Scientist: What is the target, and where does the binder sit?

Colleague: It is a nucleotidyltransferase from the Patescibacteria group. An 81-residue minibinder lies against a site formed by target helices and adjoining loops.

Scientist: Here is the target sequence: MKRNPKLFIADIFESIELIEKHINGLTYNEFLKDITAQDAVIRRFEIIGEATKNVPDYIKQEHMQIPWKQMAGMRDMLTHEYFGIVTKRIWDTIKKDLPKLKKQIEKILEEFKIS

And the starting binder: MRKLSKREKYRRKFKKQFIDGIEDLIKAVENGREEDFLFRFAQLFAWKFFPEEYDELEEIIENGDYDLEILKDLLERVKKK

Co-folded model of the target and the binder:
């Protein structure tokens, strides 16, 4: 059975919201010390990567500003053995890029809700 | 074809992704769309294998000084590593 692409987009959007929730009210230094929040964020990026692999090409082509290829690759490289070095990059991504991505993903979801 | 080490397999994958990301940024600059580009999300792990080039690119993006000659030089340096 062919899965509805809206479900994969919704998974991405939900994962972004959960990342925001997990870091809400934290400074970078607090995030660096909060292994639970770090693990939760990494898991959400992994889910985003898997969902992205299932998004049909026609949606990706309509929204080429979204880095679909790179998002799909995120799962393969998230390991705890590199975490100390990665933490700053994850934090910067969440703070500087994720709000733009959220708006762009939300726009795709609204396209499915046309009534 | 023999299976590469896990580290070399990831290095090749993220090298390709980094190259693709820099090429996409160059296209965005050429079309006046660099402000829409989501570099950090796309390149989260390139720093592991290309730390100098990643930091250089991050500084360009942070300062908003998108120079095509510098970006193309950066691209060629990554391709050669």
């Amino acid at each position: 059975m062919k899965r509805n692409p809206k479900l994969f987009i919704a998974d991405i959007f939900e994962s972004i919201e959960l990342i925001e929730k997990h870091i809400n009210g934290l400074t970078y230094n607090e995030f660096l010390k909060d292994i639970t929040a770090q693990d939760a964020v990494i898991r959400r990026f992994e889910i985003i990567g898997e969902a992205t692999k299932n998004v049909p090409d026609y949606i990706k082509q309509e929204h080429m500003q979204i880095p679909w290829k790179q998002m799909a690759g995120m799962r393969d490289m998230l390991t705890h053995e590199y975490f100390g070095i990665v933490t700053k990059r994850i934090w910067d991504t969440i703070k500087k890029d994720l709000p733009k991505l959220k708006k762009q993903i939300e726009k795709i979801l609204e396209e499915f809700k046309i009534s | 074809m023999r299976k590469l080490s896990k580290r070399e397999k990831y290095r090749r994958k993220f090298k390709k992704q980094f190259i693709d990301g820099i090429e996409d940024l160059i296209k965005a600059v050429e079309n006046g769309r660099e402000e829409d580009f989501l570099f950090r999300f796309a390149q989260l792990f390139a720093w592991k294998f290309f730390p100098e080039e990643y930091d250089e690119l991050e500084e360009i993006i942070e300062n908003g000084d998108y120079d095509l000659e510098i970006l193309k030089d950066l691209l060629e340096r990554v391709k050669k590593k």

How are replacements judged?

Colleague: Each round alters the best binder so far, the incumbent, and is compared with it. All structures and outcomes are computed predictions, not measurements.

Scientist: What happens in the first round, F41Y+F45M?

Colleague: It scores below the starting design. Binder Phe41 originally nestles among target Phe45, Met71, Met74 and Leu101, while the binder's own Phe45 meets target Met77 and Val86. The variant cannot be placed reliably. Burying a hydroxyl at 41 may be costly, but neither replacement is isolated.

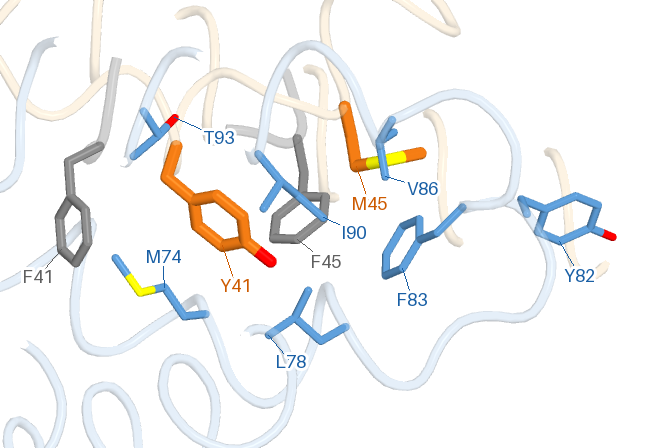
F41Y+F45M near target Met74, Val86 and Ile90, with old side chains gray, new ones orange and target residues blue. Each close-up shows one of several predicted models, with close polar atoms joined by dashes; the text counts only contacts that most of the models share.

Scientist: And L44F?

Colleague: That ranks higher and becomes the incumbent. Leucine touches target Met74, Ile90 and Thr93; phenylalanine keeps Met74 and Ile90 and trades Thr93 for Leu78 and Arg89. The larger ring probably fills this mostly nonpolar patch more fully. Binder Lys6 also gains contact with target Tyr82.

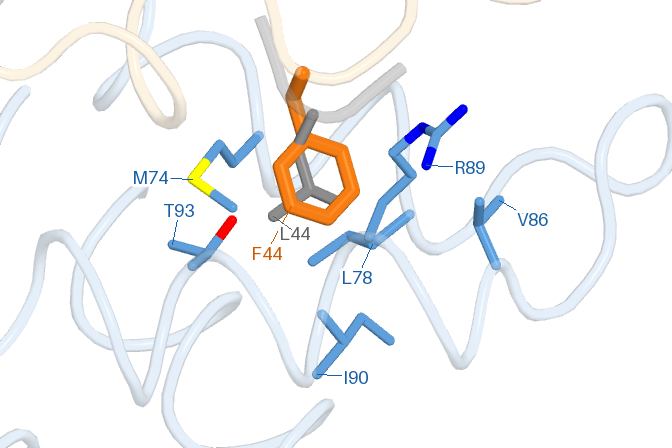
L44F among target Met74, Leu78, Arg89 and Ile90.

Scientist: What about R40Q+F44P?

Colleague: It is predicted to bind worse. At binder position 40, a salt bridge to target Asp97 gives way to a hydrogen bond with target Arg89. Proline leaves the ring's patch and touches only target Met77. It also tends to disrupt helices, so either replacement could contribute.

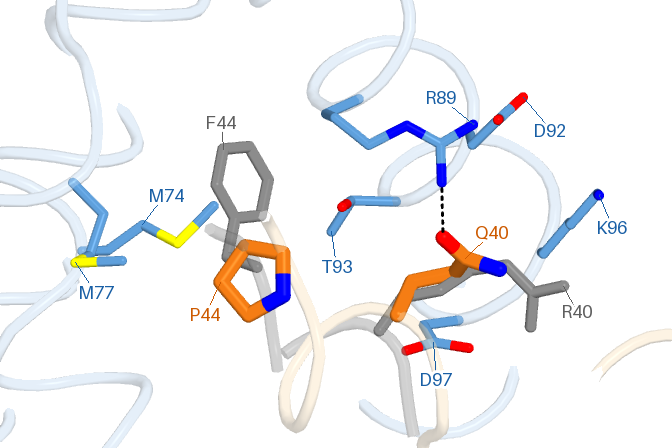
R40Q+F44P with target Met77, Arg89 and Asp97.

Scientist: How does E35D+F44Y fare?

Colleague: It comes out behind in the prediction. Binder Asp35 preserves the backbone hydrogen bond to target Lys100, but the tyrosine lies against target Met77 instead of Met74, Leu78, Arg89 and Ile90. Its hydroxyl may suit that patch poorly, although the pairing leaves this uncertain.

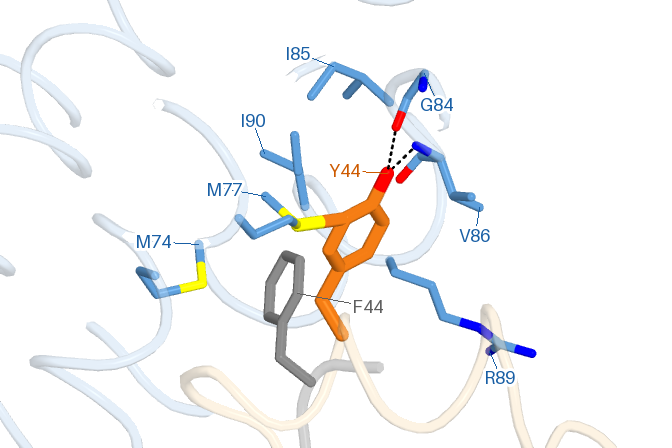
F44Y beside target Met74, Met77 and Ile90.

Scientist: What does K6M+D36N do?

Colleague: It ranks lower. In the incumbent, binder Lys6 rests on target Tyr82, and binder Asp36 touches target Gln65 and makes a backbone hydrogen bond to target Gln104. The variant has no dependable placement, so contacts cannot explain the drop.

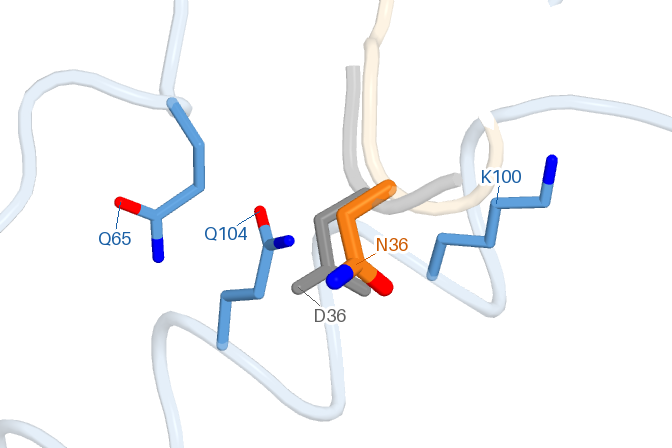
D36N near target Gln65, Lys100 and Gln104.

Scientist: And E35N?

Colleague: This scores below the incumbent. The backbone hydrogen bond to target Lys100 disappears, leaving asparagine just grazing target Gln65 and Lys100. The binder shifts: its Lys13 gains a salt bridge to target Asp76, but its Leu38 loses target Asp97, Lys100 and Leu101, which plausibly outweighs the gain.

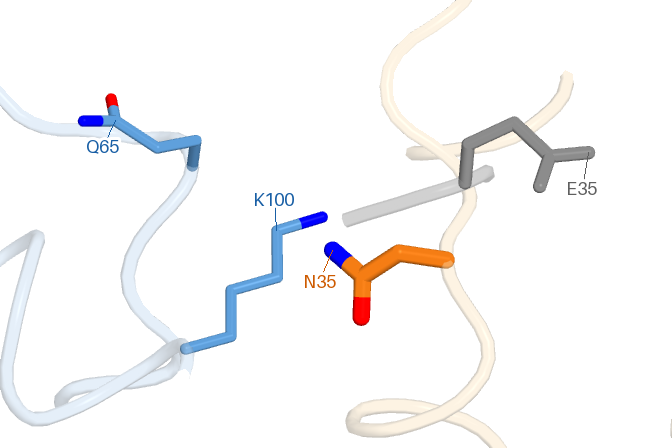
E35N near target Gln65 and Lys100, with the old binder laid onto the new pose.

Scientist: What comes of D36P+F45L?

Colleague: It ranks far lower, with no trustworthy arrangement of the complex. Proline could distort the binder loop beside target Gln65 and Gln104, while leucine offers less surface than phenylalanine to target Met77, Leu78 and Val86. Their effects cannot be separated.

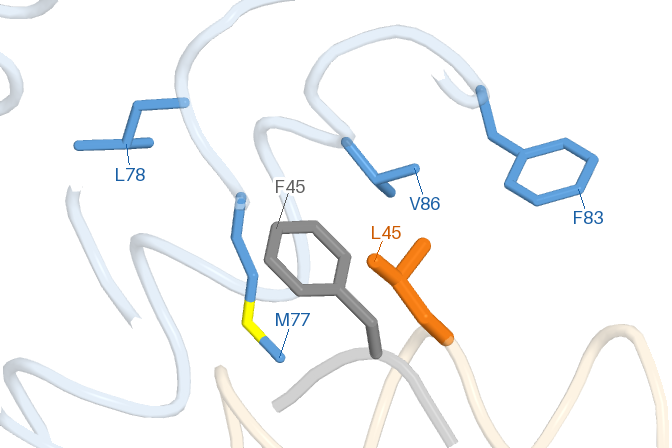
F45L with target Met77, Leu78 and Val86.

Scientist: How about F14Y?

Colleague: It is predicted to bind much worse. Binder Phe14 sits against target Met77 and Phe83, and with tyrosine the binder's position becomes uncertain. Perhaps the hydroxyl finds no partner in this particular design, but no reliable contacts show that.

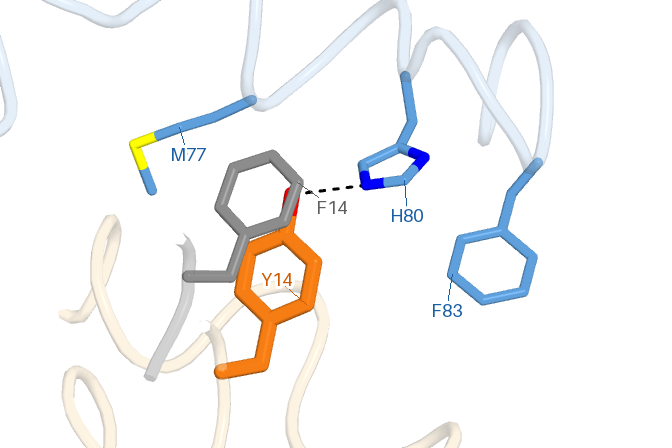
F14Y beside target Met77, His80 and Phe83.

Scientist: And D20S+G21N?

Colleague: The pair scores below the incumbent. Neither original residue touches the target consistently, and afterward only the asparagine brushes target Gln70. The cost looks indirect: binder Leu38 and Phe39 lose contact with target Asp97, and binder Arg40 with target Asp92.

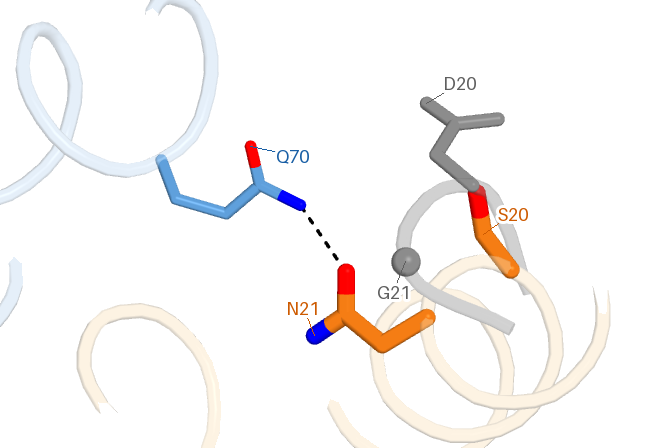
D20S+G21N with target Gln70.

Scientist: Where does Y10F+L38K land?

Colleague: Far behind in the prediction, without a credible placement. Phenylalanine lacks the hydroxyl with which binder Tyr10 can hydrogen-bond to target His80. Lysine puts a positive charge where binder Leu38 fits among target Pro67, Asp97, Lys100 and Leu101. Either could hurt.

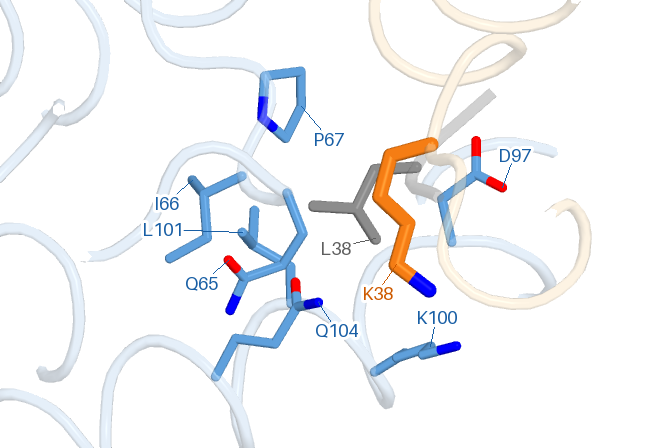
L38K among target Pro67, Asp97, Lys100 and Leu101.

Scientist: What about L38N alone?

Colleague: It is expected to reduce affinity sharply, and the complex is again unresolved. Here position 38 is isolated. Leucine probably anchors the binder loop against target Pro67 and Leu101, a nonpolar job that suits neither asparagine nor lysine.

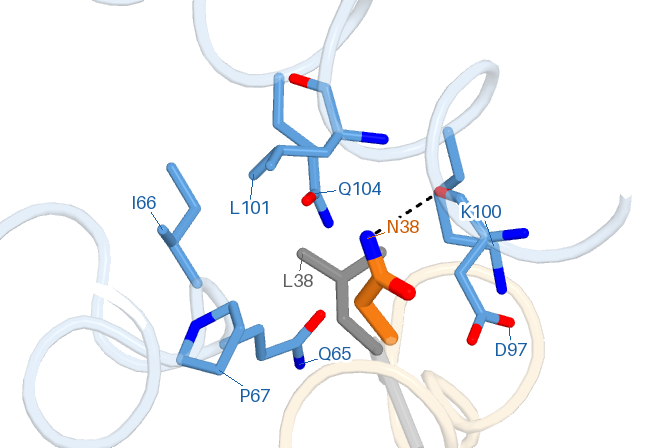
L38N near target Pro67, Lys100 and Leu101.

Scientist: How does A42T+F49Q compare?

Colleague: It ranks lower. Threonine settles against target Gln70, which alanine only skims, but glutamine gives up binder Phe49's contact with target Phe83. Binder Lys6 and Tyr10 also leave target Tyr82. That lost packing may outweigh a new salt bridge from binder Lys13 to target Asp76.

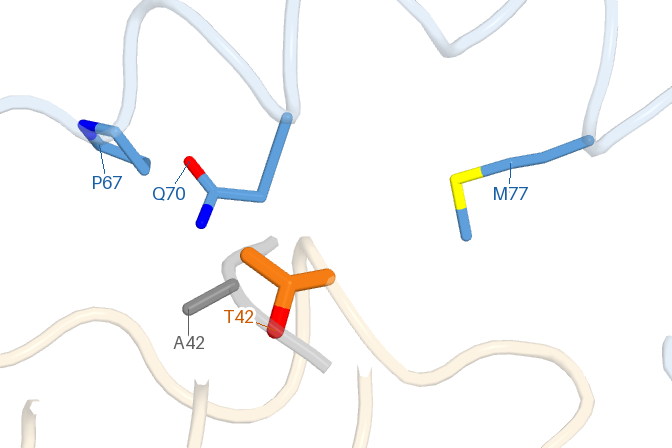
A42T beside target Pro67 and Gln70.

Scientist: And E35A+F45S?

Colleague: That scores far below the incumbent, and its geometry is unreliable. Binder Glu35's backbone bond to target Lys100 may be disturbed, and small, polar serine is unlikely to cover target Met77, Leu78 and Val86 as phenylalanine does. Each variant at binder position 45 has fallen behind, though always with another replacement.

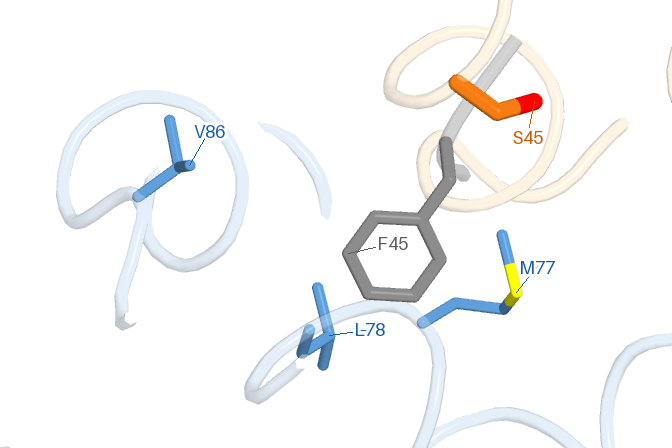
F45S with target Met77, Leu78 and Val86.

Scientist: What follows from D36Y+E62W?

Colleague: It is predicted to bind worse. Tyrosine loses aspartate's contacts with target Gln65 and Gln104 and hardly reaches target Gln70. Tryptophan forfeits glutamate's salt bridge to target Lys96. Binder Phe37 gains packing against target Lys100 and Leu101, but binder Glu35 and Phe39 lose their backbone bonds to the target, suggesting a rearranged loop.

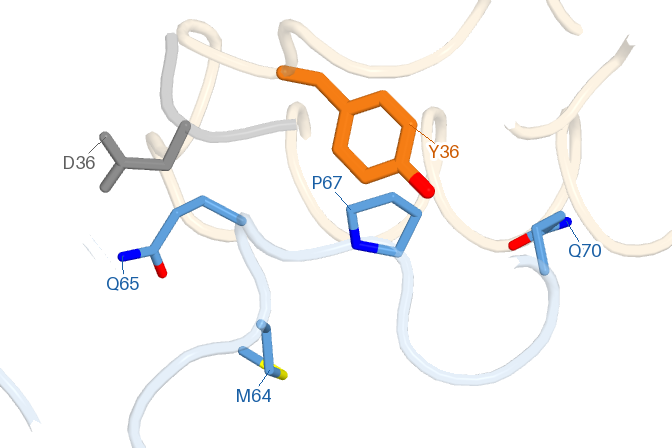
D36Y near target Gln65 and Gln70, with the old binder laid onto the new pose.

Scientist: What about A28L+A42M?

Colleague: It comes out ahead in the prediction, and both replacements join L44F in the incumbent. Leucine reaches target Met64 and Gln65, where alanine has no lasting contact, and methionine turns a glancing touch on target Gln70 into packing. Binder Gln17 gains hydrogen bonds to target Lys69 and Gln70, although binder Phe41 loses target Asp97. The longer side chains seem to fill gaps, but neither earns the credit alone.

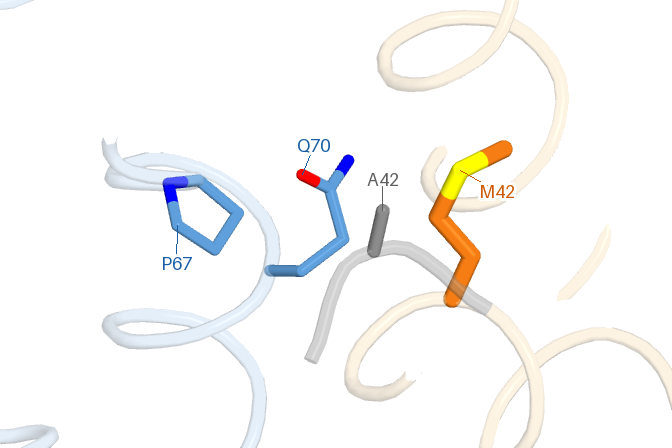
A42M beside target Pro67 and Gln70.

Scientist: How does F41L+L74I do?

Colleague: It ranks lower than the new incumbent. Binder Leu41 regains target Asp97 but lacks the ring's contacts with target Phe45, Met71 and Leu101. Binder position 74 has no stable target contact either way, so an underfilled pocket is the likelier cause, though unproven.

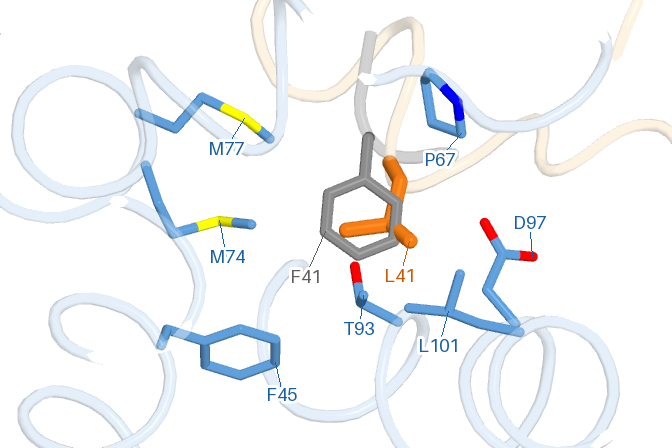
F41L among target Phe45, Met74, Asp97 and Leu101.

Scientist: And F14Y on this incumbent?

Colleague: It is expected to reduce affinity. Tyrosine touches target Met77 just as phenylalanine does, with no hydrogen bond to the target to repay its added polarity. Binder Asp24 also loses a salt bridge to target Lys69, which may contribute.

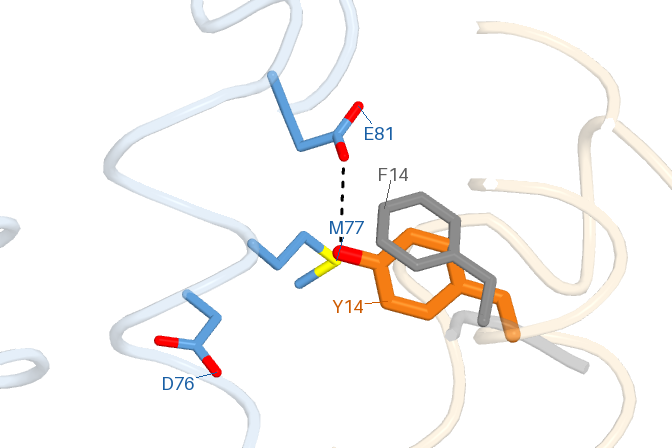
F14Y with target Asp76, Met77 and Glu81.

Scientist: What does F37Y+D73E give?

Colleague: A design that scores below the incumbent. Binder residue 37 leaves target Gln65 for a faint touch on target Lys100, while binder residue 73 stays off the interface. Binder Phe14 loses target Met77, and binder Gln17 loses hydrogen bonds to target Lys69 and Gln70, so the first helix may sit less snugly.

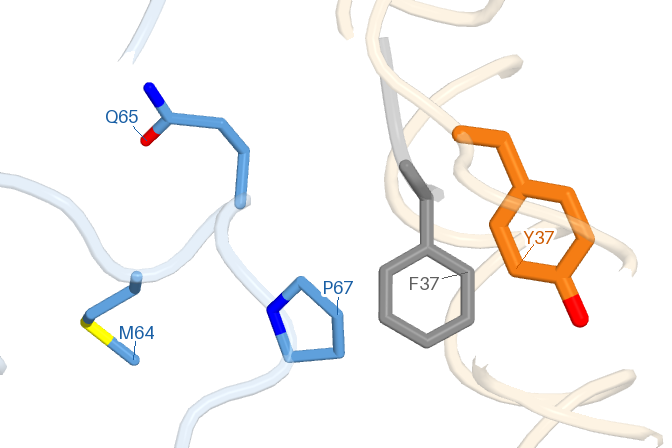
F37Y near target Met64, Gln65 and Pro67.

Scientist: And F14Y+E35N?

Colleague: It is predicted to bind better and becomes the incumbent. Binder Tyr14 keeps target Met77 and now touches and hydrogen-bonds to target Glu81. Binder residue 35 only grazes target Lys100 before and after. Binder Lys48 gains a salt bridge to target Glu81, and binder Arg33 a hydrogen bond to target Gln65, while a contact with target Tyr82 and a hydrogen bond to target Arg89 are lost.

Each replacement ranks lower alone, E35N on an earlier incumbent. The asparagine apparently helps the binder settle so that the hydroxyl finds a partner, though its own contacts do not show how.

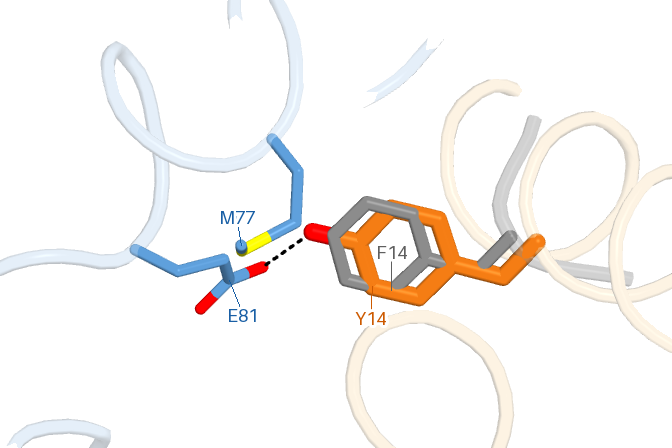
F14Y beside target Met77 and Glu81.

Scientist: Which design is best overall?

Colleague: The one carrying F14Y+A28L+E35N+A42M+L44F. It ranks far higher than the start, with a confidently predicted interface.

Its sequence is: MRKLSKREKYRRKYKKQFIDGIEDLIKLVENGRENDFLFRFMQFFAWKFFPEEYDELEEIIENGDYDLEILKDLLERVKKK

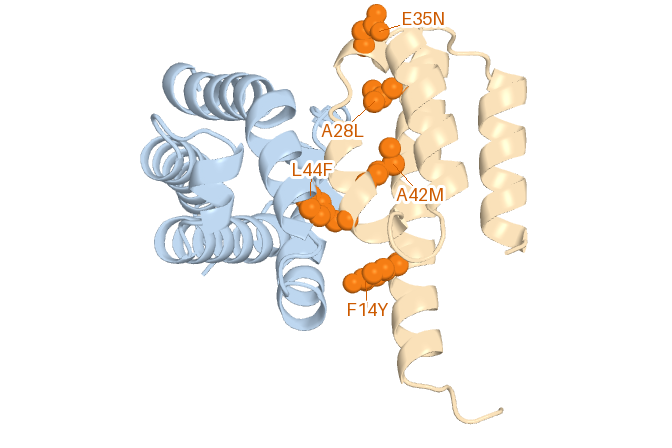
The whole final complex, target pale blue and binder pale orange, with side chains that differ from the start as orange spheres.

Scientist: So what does this target want from a binder?

Colleague: The predictions favor a large hydrophobic core. Binder Leu38 lies against target Pro67 and Leu101, and binder Phe41 reaches target Phe45, Met71 and Met74. Binder Phe44 covers target Met74 and Ile90, and binder Phe45 meets target Met77. Single replacements support positions 38 and 44; the case for 41 and 45 rests on pairs. Leucine at 28 and methionine at 42, favored together, extend the packing to target Met64, Gln65 and Gln70.

Around that core, the favored design supplies polar partners: binder Tyr10 for target His80, binder Gln17 and Asp24 for target Lys69, and binder Arg40 and the neighboring backbone for target Asp97. Tyrosine at 14 is favored only alongside Asn35, where it bonds to target Glu81.

The predictions argue against smaller or more polar side chains in the core, tyrosine included, and, on paired evidence, against proline at 36 or 44 and other replacements of binder Asp36 or Phe37.